Client: My target is a DUF3757 domain-containing protein from Pseudomonas, possibly just one domain of it. What chemical problem does the site pose for a nanobody?

Consultant: It is largely a surface of strands and loops, where acidic and basic side chains lie among methionines and other nonpolar residues. Covering such a surface displaces water from charged groups, so a binder must balance nonpolar contact against the need to give those charges partners. Every effect on binding that I describe, like every structure, comes from a predictive model rather than an experiment.

Client: Here is the target: MTMEIKKVSAGIIAMLAVVGNAYATTMTCPAVASISQTKEGSGYAYVASAPDAKRWVGENPMAADDDLKKVHFKMASIQKEFVACDYEGKDDAAVRMSLKVMAKPVGKAWTGSICKNVSESVCTFE

And here is the starting nanobody: EVQLVESGGGLVQAGDSLRLSCTASGRDLDFFYLAWFRQAPGKEREFVSVIRTIYDTTDYADSVRGRFSISADSAKNTVYLQMNSLKPEDTAVYYCAVSRFFSTRGRRTEKYYPHWGQGTQVTVSS

The two are predicted to dock like this:
């Protein structure tokens, strides 16, 4: 079974693949439920999937095991070379996820490069 | 590979002002906390001040609150410490430190800052 068959569709059918890519540019911060944690030293590392095989990553050496249960999305921020997603909750629980992309805000929920909202789905960027 | 270079230290008299600068260079300059610490002769290194990028919120050690002011210029990757009403007790080597960790519990704790400058000497004579 040799087949990475896709080869064949490169020519004519590539047009269909191009249509699918038209939607890949709009993103939001990961939902809390999609964030995984791994014990890292005295704290935790965090990861979530992003488009194009990239990953949201975060680290907090002061994190408690149950911080992800306590946090809610607070804001997204667009920096020169990355996007940051901040989640905060009670008992000083805090998680930040970052993604190395050059992005710009989409939609009217942004004040400059900052989008504060209760839902990450409102803070769209591309 | 992040490099931090402090400048602006020197010898001053009690009551004088001094402004320290710290410029970051290298790659992946997506820091969340920019901080100043200091170490007096024969003492442990201690927290002085920190600024959260993006939010521009600040925190200070009690011994400097009201006299020192921290600020940042993201376009220049530079953090500043304005030191007013200097006292002989402020004599120390001042270090800048930066972190991508988003931990409200760890913002004052030196072990959660992976990147440090070489320090700049501040000497306050009576």
């Amino acid at each position: 079974m040799t087949m990475e068959i896709k080869k064949v569709s490169a020519g004519i059918i590539a047009m269909l693949a191009v249509v699918g890519n038209a939607y890949a540019t709009t993103m939001t911060c990961p939902a809390v439920a999609s964030i995984s944690q791994t014990k890292e030293g005295s704290g935790y590392a965090y990861v979530a999937s992003a488009p194009d095989a990239k990953r949201w990553v975060g680290e907090n050496p002061m994190a408690a095991d149950d911080d992800l249960k306590k946090v809610h999305f607070k804001m997204a921020s667009i920096q020169k070379e990355f996007v940051a997603c901040d989640y905060e909750g009670k008992d000083d629980a805090a998680v930040r996820m970052s993604l190395k992309v050059m992005a710009k805000p989409v939609g009217k929920a942004w004040t400059g490069s900052i989008c504060k909202n209760v839902s990450e789905s409102v803070c769209t960027f591309e | 590979e992040v490099q931090l270079v402090e400048s602006g230290g020197g010898l001053v008299q009690a009551g004088d002002s001094l402004r320290l600068s710290c410029t970051a260079s290298g790659r992946d300059l997506d820091f969340f906390y920019l901080a100043w610490f200091r170490q007096a002769p024969g003492k442990e290194r201690e927290f002085v001040s920190v600024i959260r990028t993006i939010y521009d919120t600040t925190d200070y050690a009690d011994s400097v609150r009201g006299r020192f002011s921290i600020s940042a210029d993201s376009a220049k990757n530079t953090v500043y410490l304005q030191m007013n009403s200097l006292k002989p007790e402020d004599t120390a080597v001042y270090y800048c430190a930066v972190s991508r960790f988003f931990s409200t519990r760890g913002r004052r704790t030196e072990k959660y800052y992976p990147h440090w400058g070489q320090g700049t000497q501040v000497t306050v004579s009576s």

Numbering runs sequentially along each chain, with no antibody scheme. Each variant is compared with the parent sequence, the best design so far, and all substitutions are in the binder. True or false: arginine 52 to isoleucine strengthens binding.

Consultant: False; predicted binding gets weaker. Arg52, in CDR2, forms a salt bridge with the target's Glu88. Isoleucine is short and uncharged, so it cannot replace that pairing. The variant has no reliable modelled pose, which leaves the lost bridge as a plausible but unconfirmed cause.

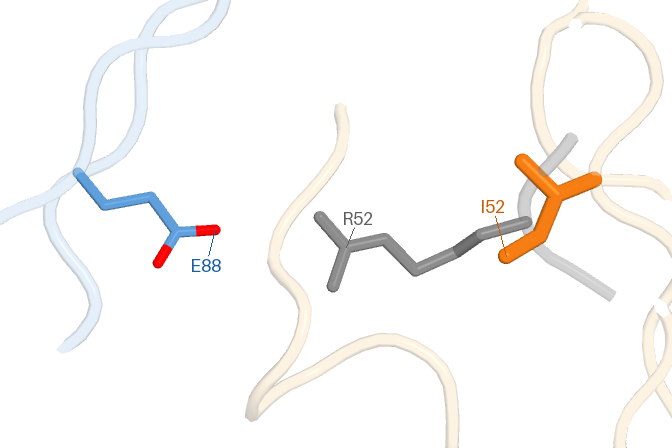
Arginine 52 to isoleucine near the target's Glu88, with the old side chain gray, the new one orange and target residues blue. Each close-up shows one of several predicted models, with close polar atoms joined by dashes; only those that persist from model to model count as bonds in the text.

Client: Is there any binding penalty from isoleucine 54 to tyrosine together with arginine 105 to glutamate?

Consultant: Yes, a predicted penalty. Ile54, in CDR2, rests against the target's Ser77, Gln79 and Ile114. Arg105, in CDR3, hydrogen bonds to the backbone of target Met62 and Asp91, touches Met62 and Asp92, and forms a salt bridge with Asp67. Glutamate would bring negative charge into that acidic patch, and tyrosine might crowd its neighbors. The model cannot place this variant with confidence, and neither substitution can be blamed alone.

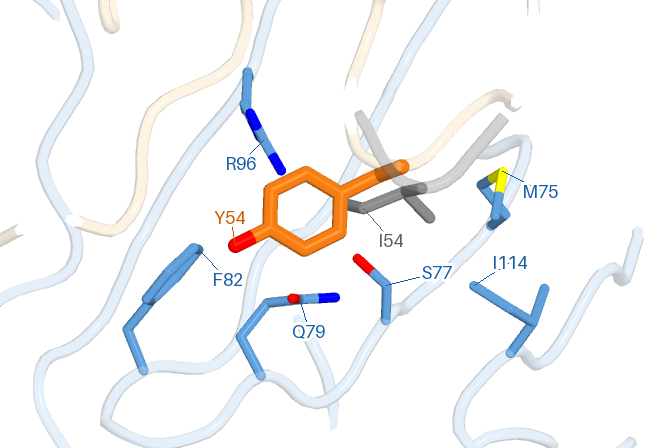
Isoleucine 54 to tyrosine, with the variant laid onto the earlier pose, near target Ser77, Gln79 and Ile114.

Client: Is tyrosine 55 to proline tolerated without loss of affinity?

Consultant: Yes, with predicted affinity about unchanged. Tyr55, in CDR2, touches the target's Met75 and Asp86 and hydrogen bonds to the latter. Proline keeps only the Met75 contact, and the binder's Phe102 also loses touch with Asp86. The hydrogen bond seems dispensable, perhaps because water can serve that aspartate equally well. With no gain, the parent sequence keeps tyrosine.

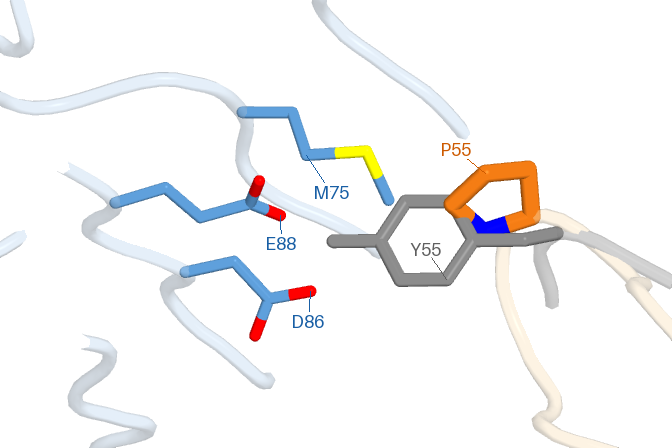
Tyrosine 55 to proline beside target Met75, Asp86 and Glu88.

Client: Does the arginine 105 to isoleucine variant hold onto the target as well as before?

Consultant: No, it is predicted to hold on less well, and no trustworthy pose emerges. This time position 105 changes alone. Isoleucine has neither a charge for the target's Asp67 nor side-chain donors for the backbone of Met62 and Asp91, so I infer that nonpolar bulk cannot stand in for arginine's polar network.

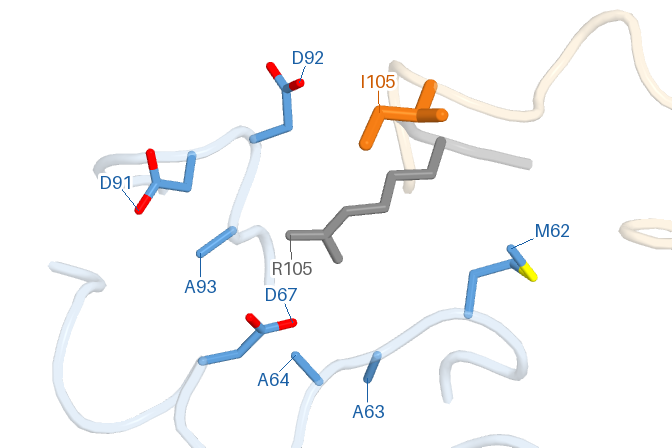
Arginine 105 to isoleucine among target Met62, Asp67, Asp91 and Asp92.

Client: If tyrosine 112 to serine goes into the binder, is the complex more or less stable?

Consultant: About equally stable, by prediction. Tyr112, in CDR3, lies against the target's Pro61 and Met62, which the small serine only grazes. The binder's Ile54 also loses contact with target Ile114. The aromatic ring apparently adds little net benefit, but the parent sequence stays as it is.

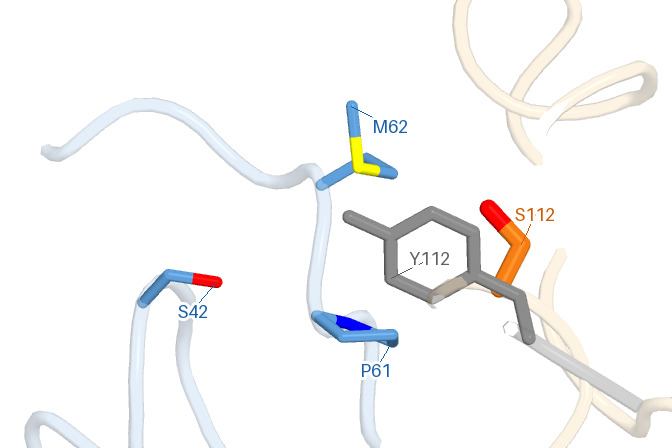
Tyrosine 112 to serine near target Ser42, Pro61 and Met62.

Client: True or false: the tyrosine 112 to methionine variant would outperform the parent sequence.

Consultant: True, it is predicted to bind better. Methionine covers the same target residues, Pro61 and Met62, while the binder's Ile54 slips off target Ser77. The contacts alone do not explain the gain. Since serine merely ties with tyrosine, a flexible nonpolar chain may fit this patch better than either a rigid ring or a small polar group. Met112 joins the parent sequence.

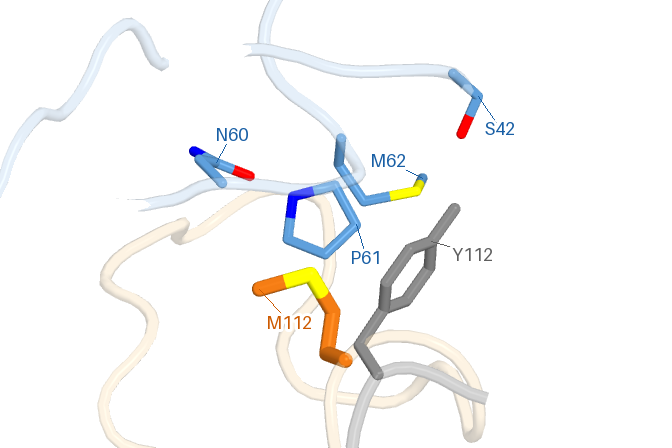
Tyrosine 112 to methionine near target Asn60, Pro61 and Met62.

Client: True or false: tyrosine 33 to arginine plus tyrosine 55 to phenylalanine strengthens binding.

Consultant: False; computed binding weakens. Position 33, in CDR1, makes no consistent target contact with either side chain. Phe55 gives up tyrosine's hydrogen bond to the target's Asp86 but touches Met75, Asp86 and Glu88.

Other contacts rearrange. The binder's Phe31 reaches target Gln79 and makes a backbone hydrogen bond to Arg96, and binder Phe101 meets target Asn60. Meanwhile, binder Asp30 leaves target Phe82, binder Phe32 leaves target Arg96, and binder Phe102 loses its backbone hydrogen bond to Asn60. Proline at 55 drops the Asp86 bond harmlessly, so that loss is an unlikely explanation. Arg33 might disturb the loops, but it is not tested alone.

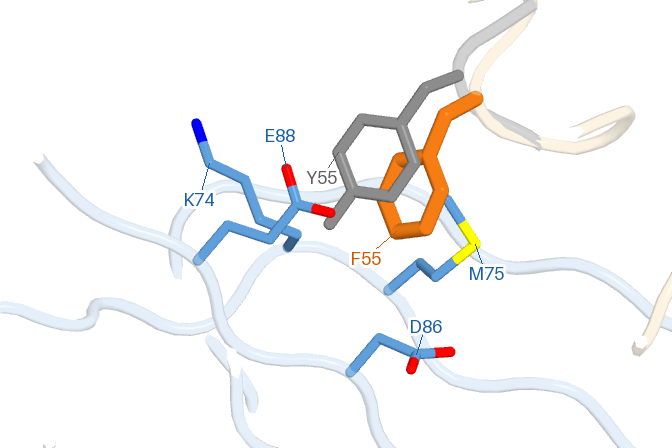
Tyrosine 55 to phenylalanine, with the old binder laid onto the new pose, near target Met75, Asp86 and Glu88.

Client: Any binding penalty from leucine 29 to isoleucine?

Consultant: None is predicted, and no bonus either. Neither residue at this CDR1 position maintains contact with the target, and exchanging such similar nonpolar side chains probably leaves the loop much as it is. Leucine stays.

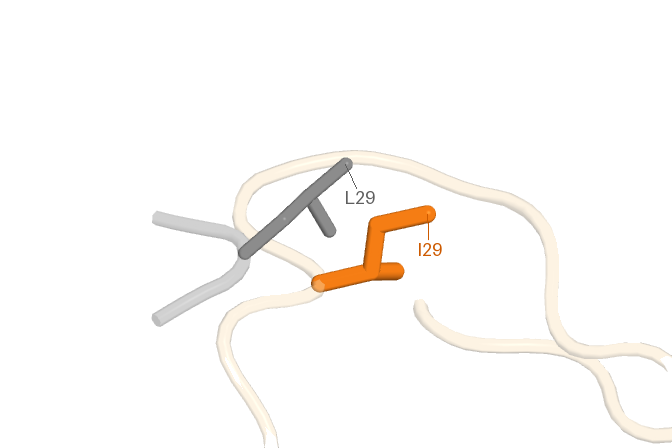
Leucine 29 to isoleucine, with no target residue close enough to be drawn.

Client: Are leucine 29 to glutamate and arginine 105 to serine tolerated together?

Consultant: No, the model predicts a loss of affinity. Position 29 still has no lasting target contact. Ser105 touches and hydrogen bonds to the target's Asp92, but arginine's links to Asp67 and the backbone of Met62 and Asp91 disappear. The binder's Ile54 gains contact with target Ser77 and Gln79, and its Thr109 with target Met62, without making up the difference. Losing arginine is a likely contributor, though Glu29 could also unsettle CDR1.

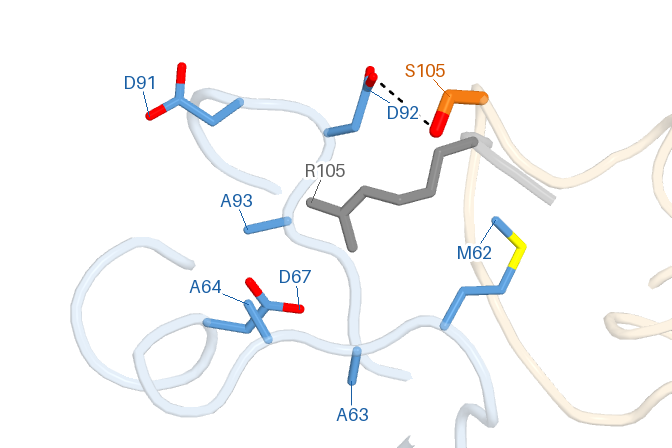
Arginine 105 to serine among target Met62, Asp67, Asp91 and Asp92.

Client: With arginine 105 to threonine alone, does the binder hold on as well as before?

Consultant: No, its modelled grip is weaker. Threonine sits against the target's Asp92 and hydrogen bonds to it through both backbone and side chain, yet loses the links to Met62, Asp67 and Asp91. The binder's Phe102 also comes away from target Asp86, Val95 and Arg96. Taken together, the variants at 105 suggest that this spot needs arginine's reach and positive charge, which local hydrogen bonds cannot replace.

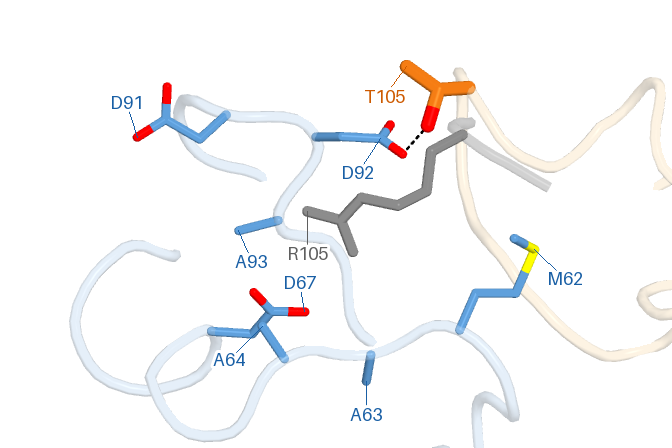
Arginine 105 to threonine among target Met62, Asp67, Asp91 and Asp92.

Client: With phenylalanine 32 to proline and phenylalanine 102 to leucine, is the complex more or less stable?

Consultant: More stable, according to the prediction. In CDR1, Pro32 keeps phenylalanine's contact with the target's Arg96. In CDR3, Leu102 still lies against target Asp86, Glu88, Ala94 and Val95, but lacks Phe102's contact with Arg96 and its backbone hydrogen bond to Asn60.

The binder's Asp30 gains a salt bridge with Arg96, and binder Asp28 replaces it against target Phe82. Binder Ile54 and Tyr55 lose touch with target Ile114 and Met75, respectively. Removing the bulky rings may let Arg96 pair with Asp30, but I cannot divide the credit. Both substitutions enter the parent sequence.

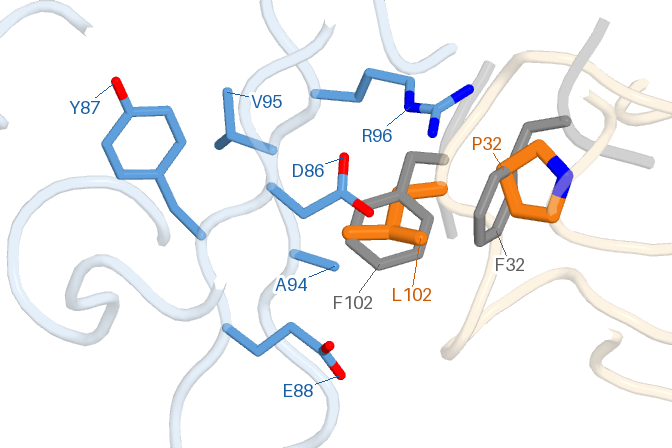
Phenylalanine 102 to leucine and phenylalanine 32 to proline near target Asp86, Glu88, Ala94, Val95 and Arg96.

Client: True or false: the proline 32 to valine variant would outperform that parent sequence.

Consultant: True, it comes out ahead in predicted binding. Both residues touch the target's Arg96, so the visible differences lie elsewhere. The binder's Arg52 gains a salt bridge with target Asp86, and binder Ile54 regains target Ile114. Binder Asp30 leaves target Gln79 and takes Phe82 back from Asp28, while binder Leu102 loses target Val95. Valine remains compact without proline's backbone constraint, which may let the loops settle better. Val32 is carried forward.

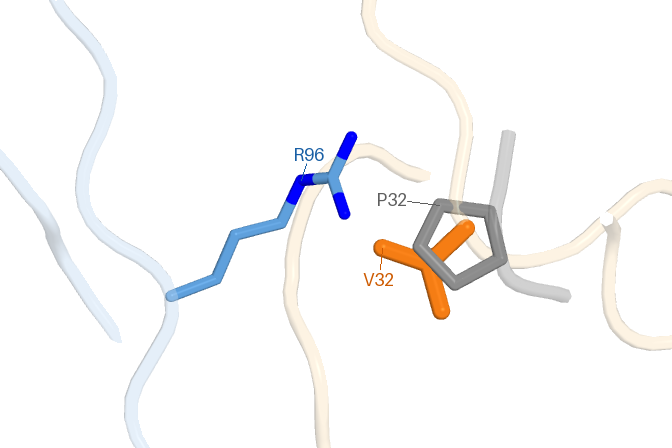
Proline 32 to valine beside the target's Arg96.

Client: True or false: threonine 104 to isoleucine strengthens binding.

Consultant: True, predicted binding improves. In the parent sequence, this CDR3 threonine simply touches the target's Asp92. Isoleucine keeps that contact and extends to Ala94 and Glu88, while the binder's Leu102 lets go of Glu88. The larger nonpolar side chain probably covers alanine's methyl group and the carbon portions of the acidic residues more fully. Ile104 is kept.

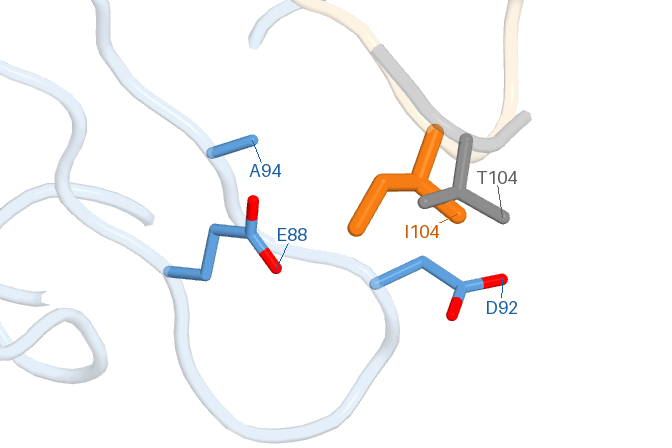
Threonine 104 to isoleucine near target Glu88, Asp92 and Ala94.

Client: Any binding penalty from valine 32 to proline in this background?

Consultant: Yes, the model predicts one. Contact with the target's Arg96 persists, but the binder's Asp30 trades its hydrogen bond to target Ser98 for contact and a hydrogen bond with Gln79. This agrees with the earlier comparison and suggests that position 32 acts partly by positioning its CDR1 neighbors. Valine stays.

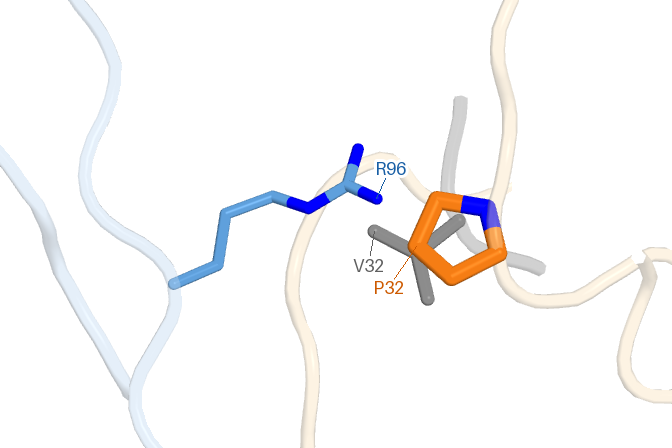
Valine 32 to proline beside the target's Arg96.

Client: Is tyrosine 55 to proline tolerated in the current parent sequence?

Consultant: Yes, computed affinity is essentially unchanged. Tyr55 now touches only the target's Met75, and proline does the same. A modest nonpolar surface appears sufficient here, though the parent sequence retains tyrosine.

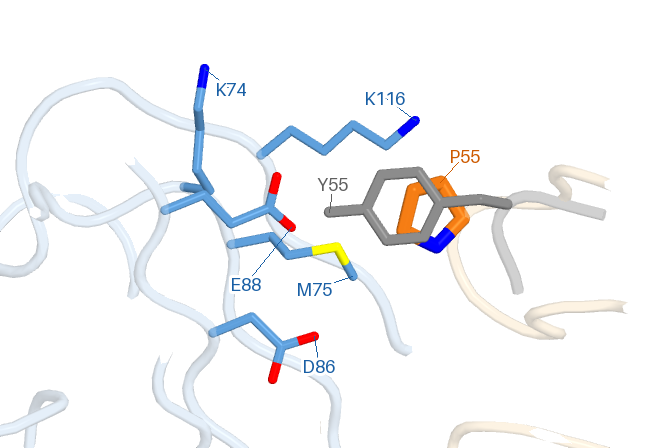
Tyrosine 55 to proline near target Lys74, Met75, Asp86 and Glu88.

Client: Does the threonine 109 to serine variant still hold on as well?

Consultant: Yes, about as well in the model. Thr109, in CDR3, leans on the target's Met62, whereas serine, a methyl group smaller, hardly reaches it. The binder's Lys111 also loses a hydrogen bond to target Ser42. Both interactions seem peripheral, and the substitution is not adopted.

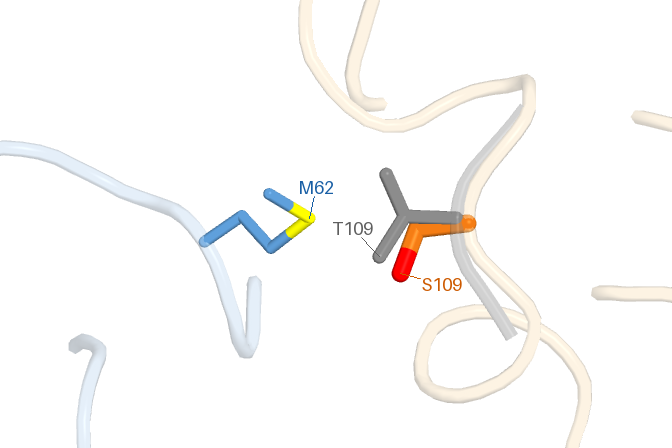
Threonine 109 to serine beside the target's Met62.

Client: If leucine 102 to lysine goes in, is the complex more or less stable?

Consultant: Far less stable, by prediction. In the parent sequence, Leu102 makes a backbone hydrogen bond to the target's Asn60 and nestles against Asp86, Ala94 and Arg96. Lysine keeps all of these and adds a salt bridge with Glu88, while the binder's Asp30 loses its bond to target Ser98. Those contacts hardly explain so large a drop. My inference is that stripping water from lysine's charge, close to the target's positive Arg96, costs more than the bridge returns. Leucine stays.

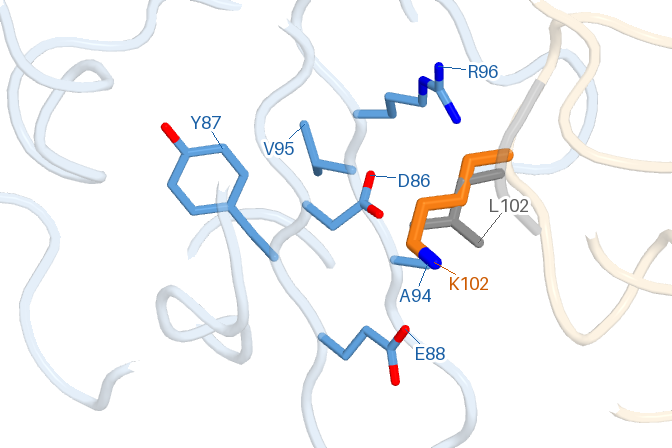
Leucine 102 to lysine among target Asp86, Glu88, Ala94 and Arg96.

Client: Which design is best overall?

Consultant: The one combining Val32, Leu102, Ile104 and Met112. It is predicted to bind far better than the starting nanobody, with a confidently modelled interface.

Its sequence is: EVQLVESGGGLVQAGDSLRLSCTASGRDLDFVYLAWFRQAPGKEREFVSVIRTIYDTTDYADSVRGRFSISADSAKNTVYLQMNSLKPEDTAVYYCAVSRFLSIRGRRTEKMYPHWGQGTQVTVSS

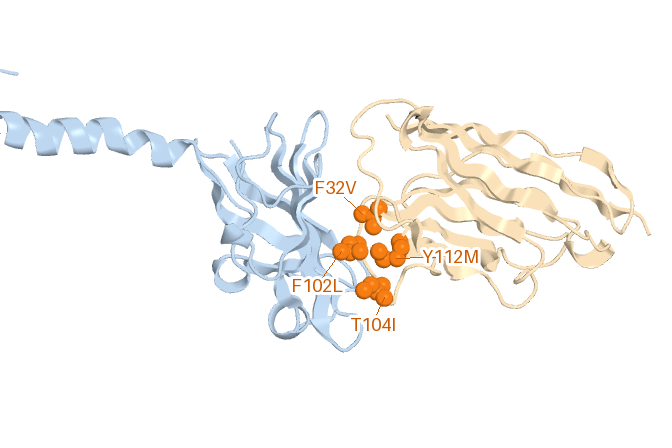
The whole final complex, with the target pale blue, the binder pale orange and side chains that differ from the start as orange spheres.

Client: So what does this target want from a binder?

Consultant: The predictions favor arginines facing the acidic groups: binder Arg105 reaching target Asp67 and the nearby loop backbone, and binder Arg52 pairing with Asp86 and Glu88. In the final model, binder Asp28 and Asp30 complement target Lys100 and Arg96, though neither is varied.

Around those charges, the predictions favor nonpolar, nonaromatic side chains: valine at 32 against the target's Arg96, leucine at 102 and isoleucine at 104 over Ala94, and methionine at 112 on Pro61 and Met62. Leucine's advantage over phenylalanine is seen only in combination. Positions 55 and 109 tolerate smaller residues, and 29 accepts isoleucine.

They argue against replacing either arginine with a shorter, uncharged residue, choosing proline over valine at 32, and especially putting lysine at 102, even though it offers a salt bridge.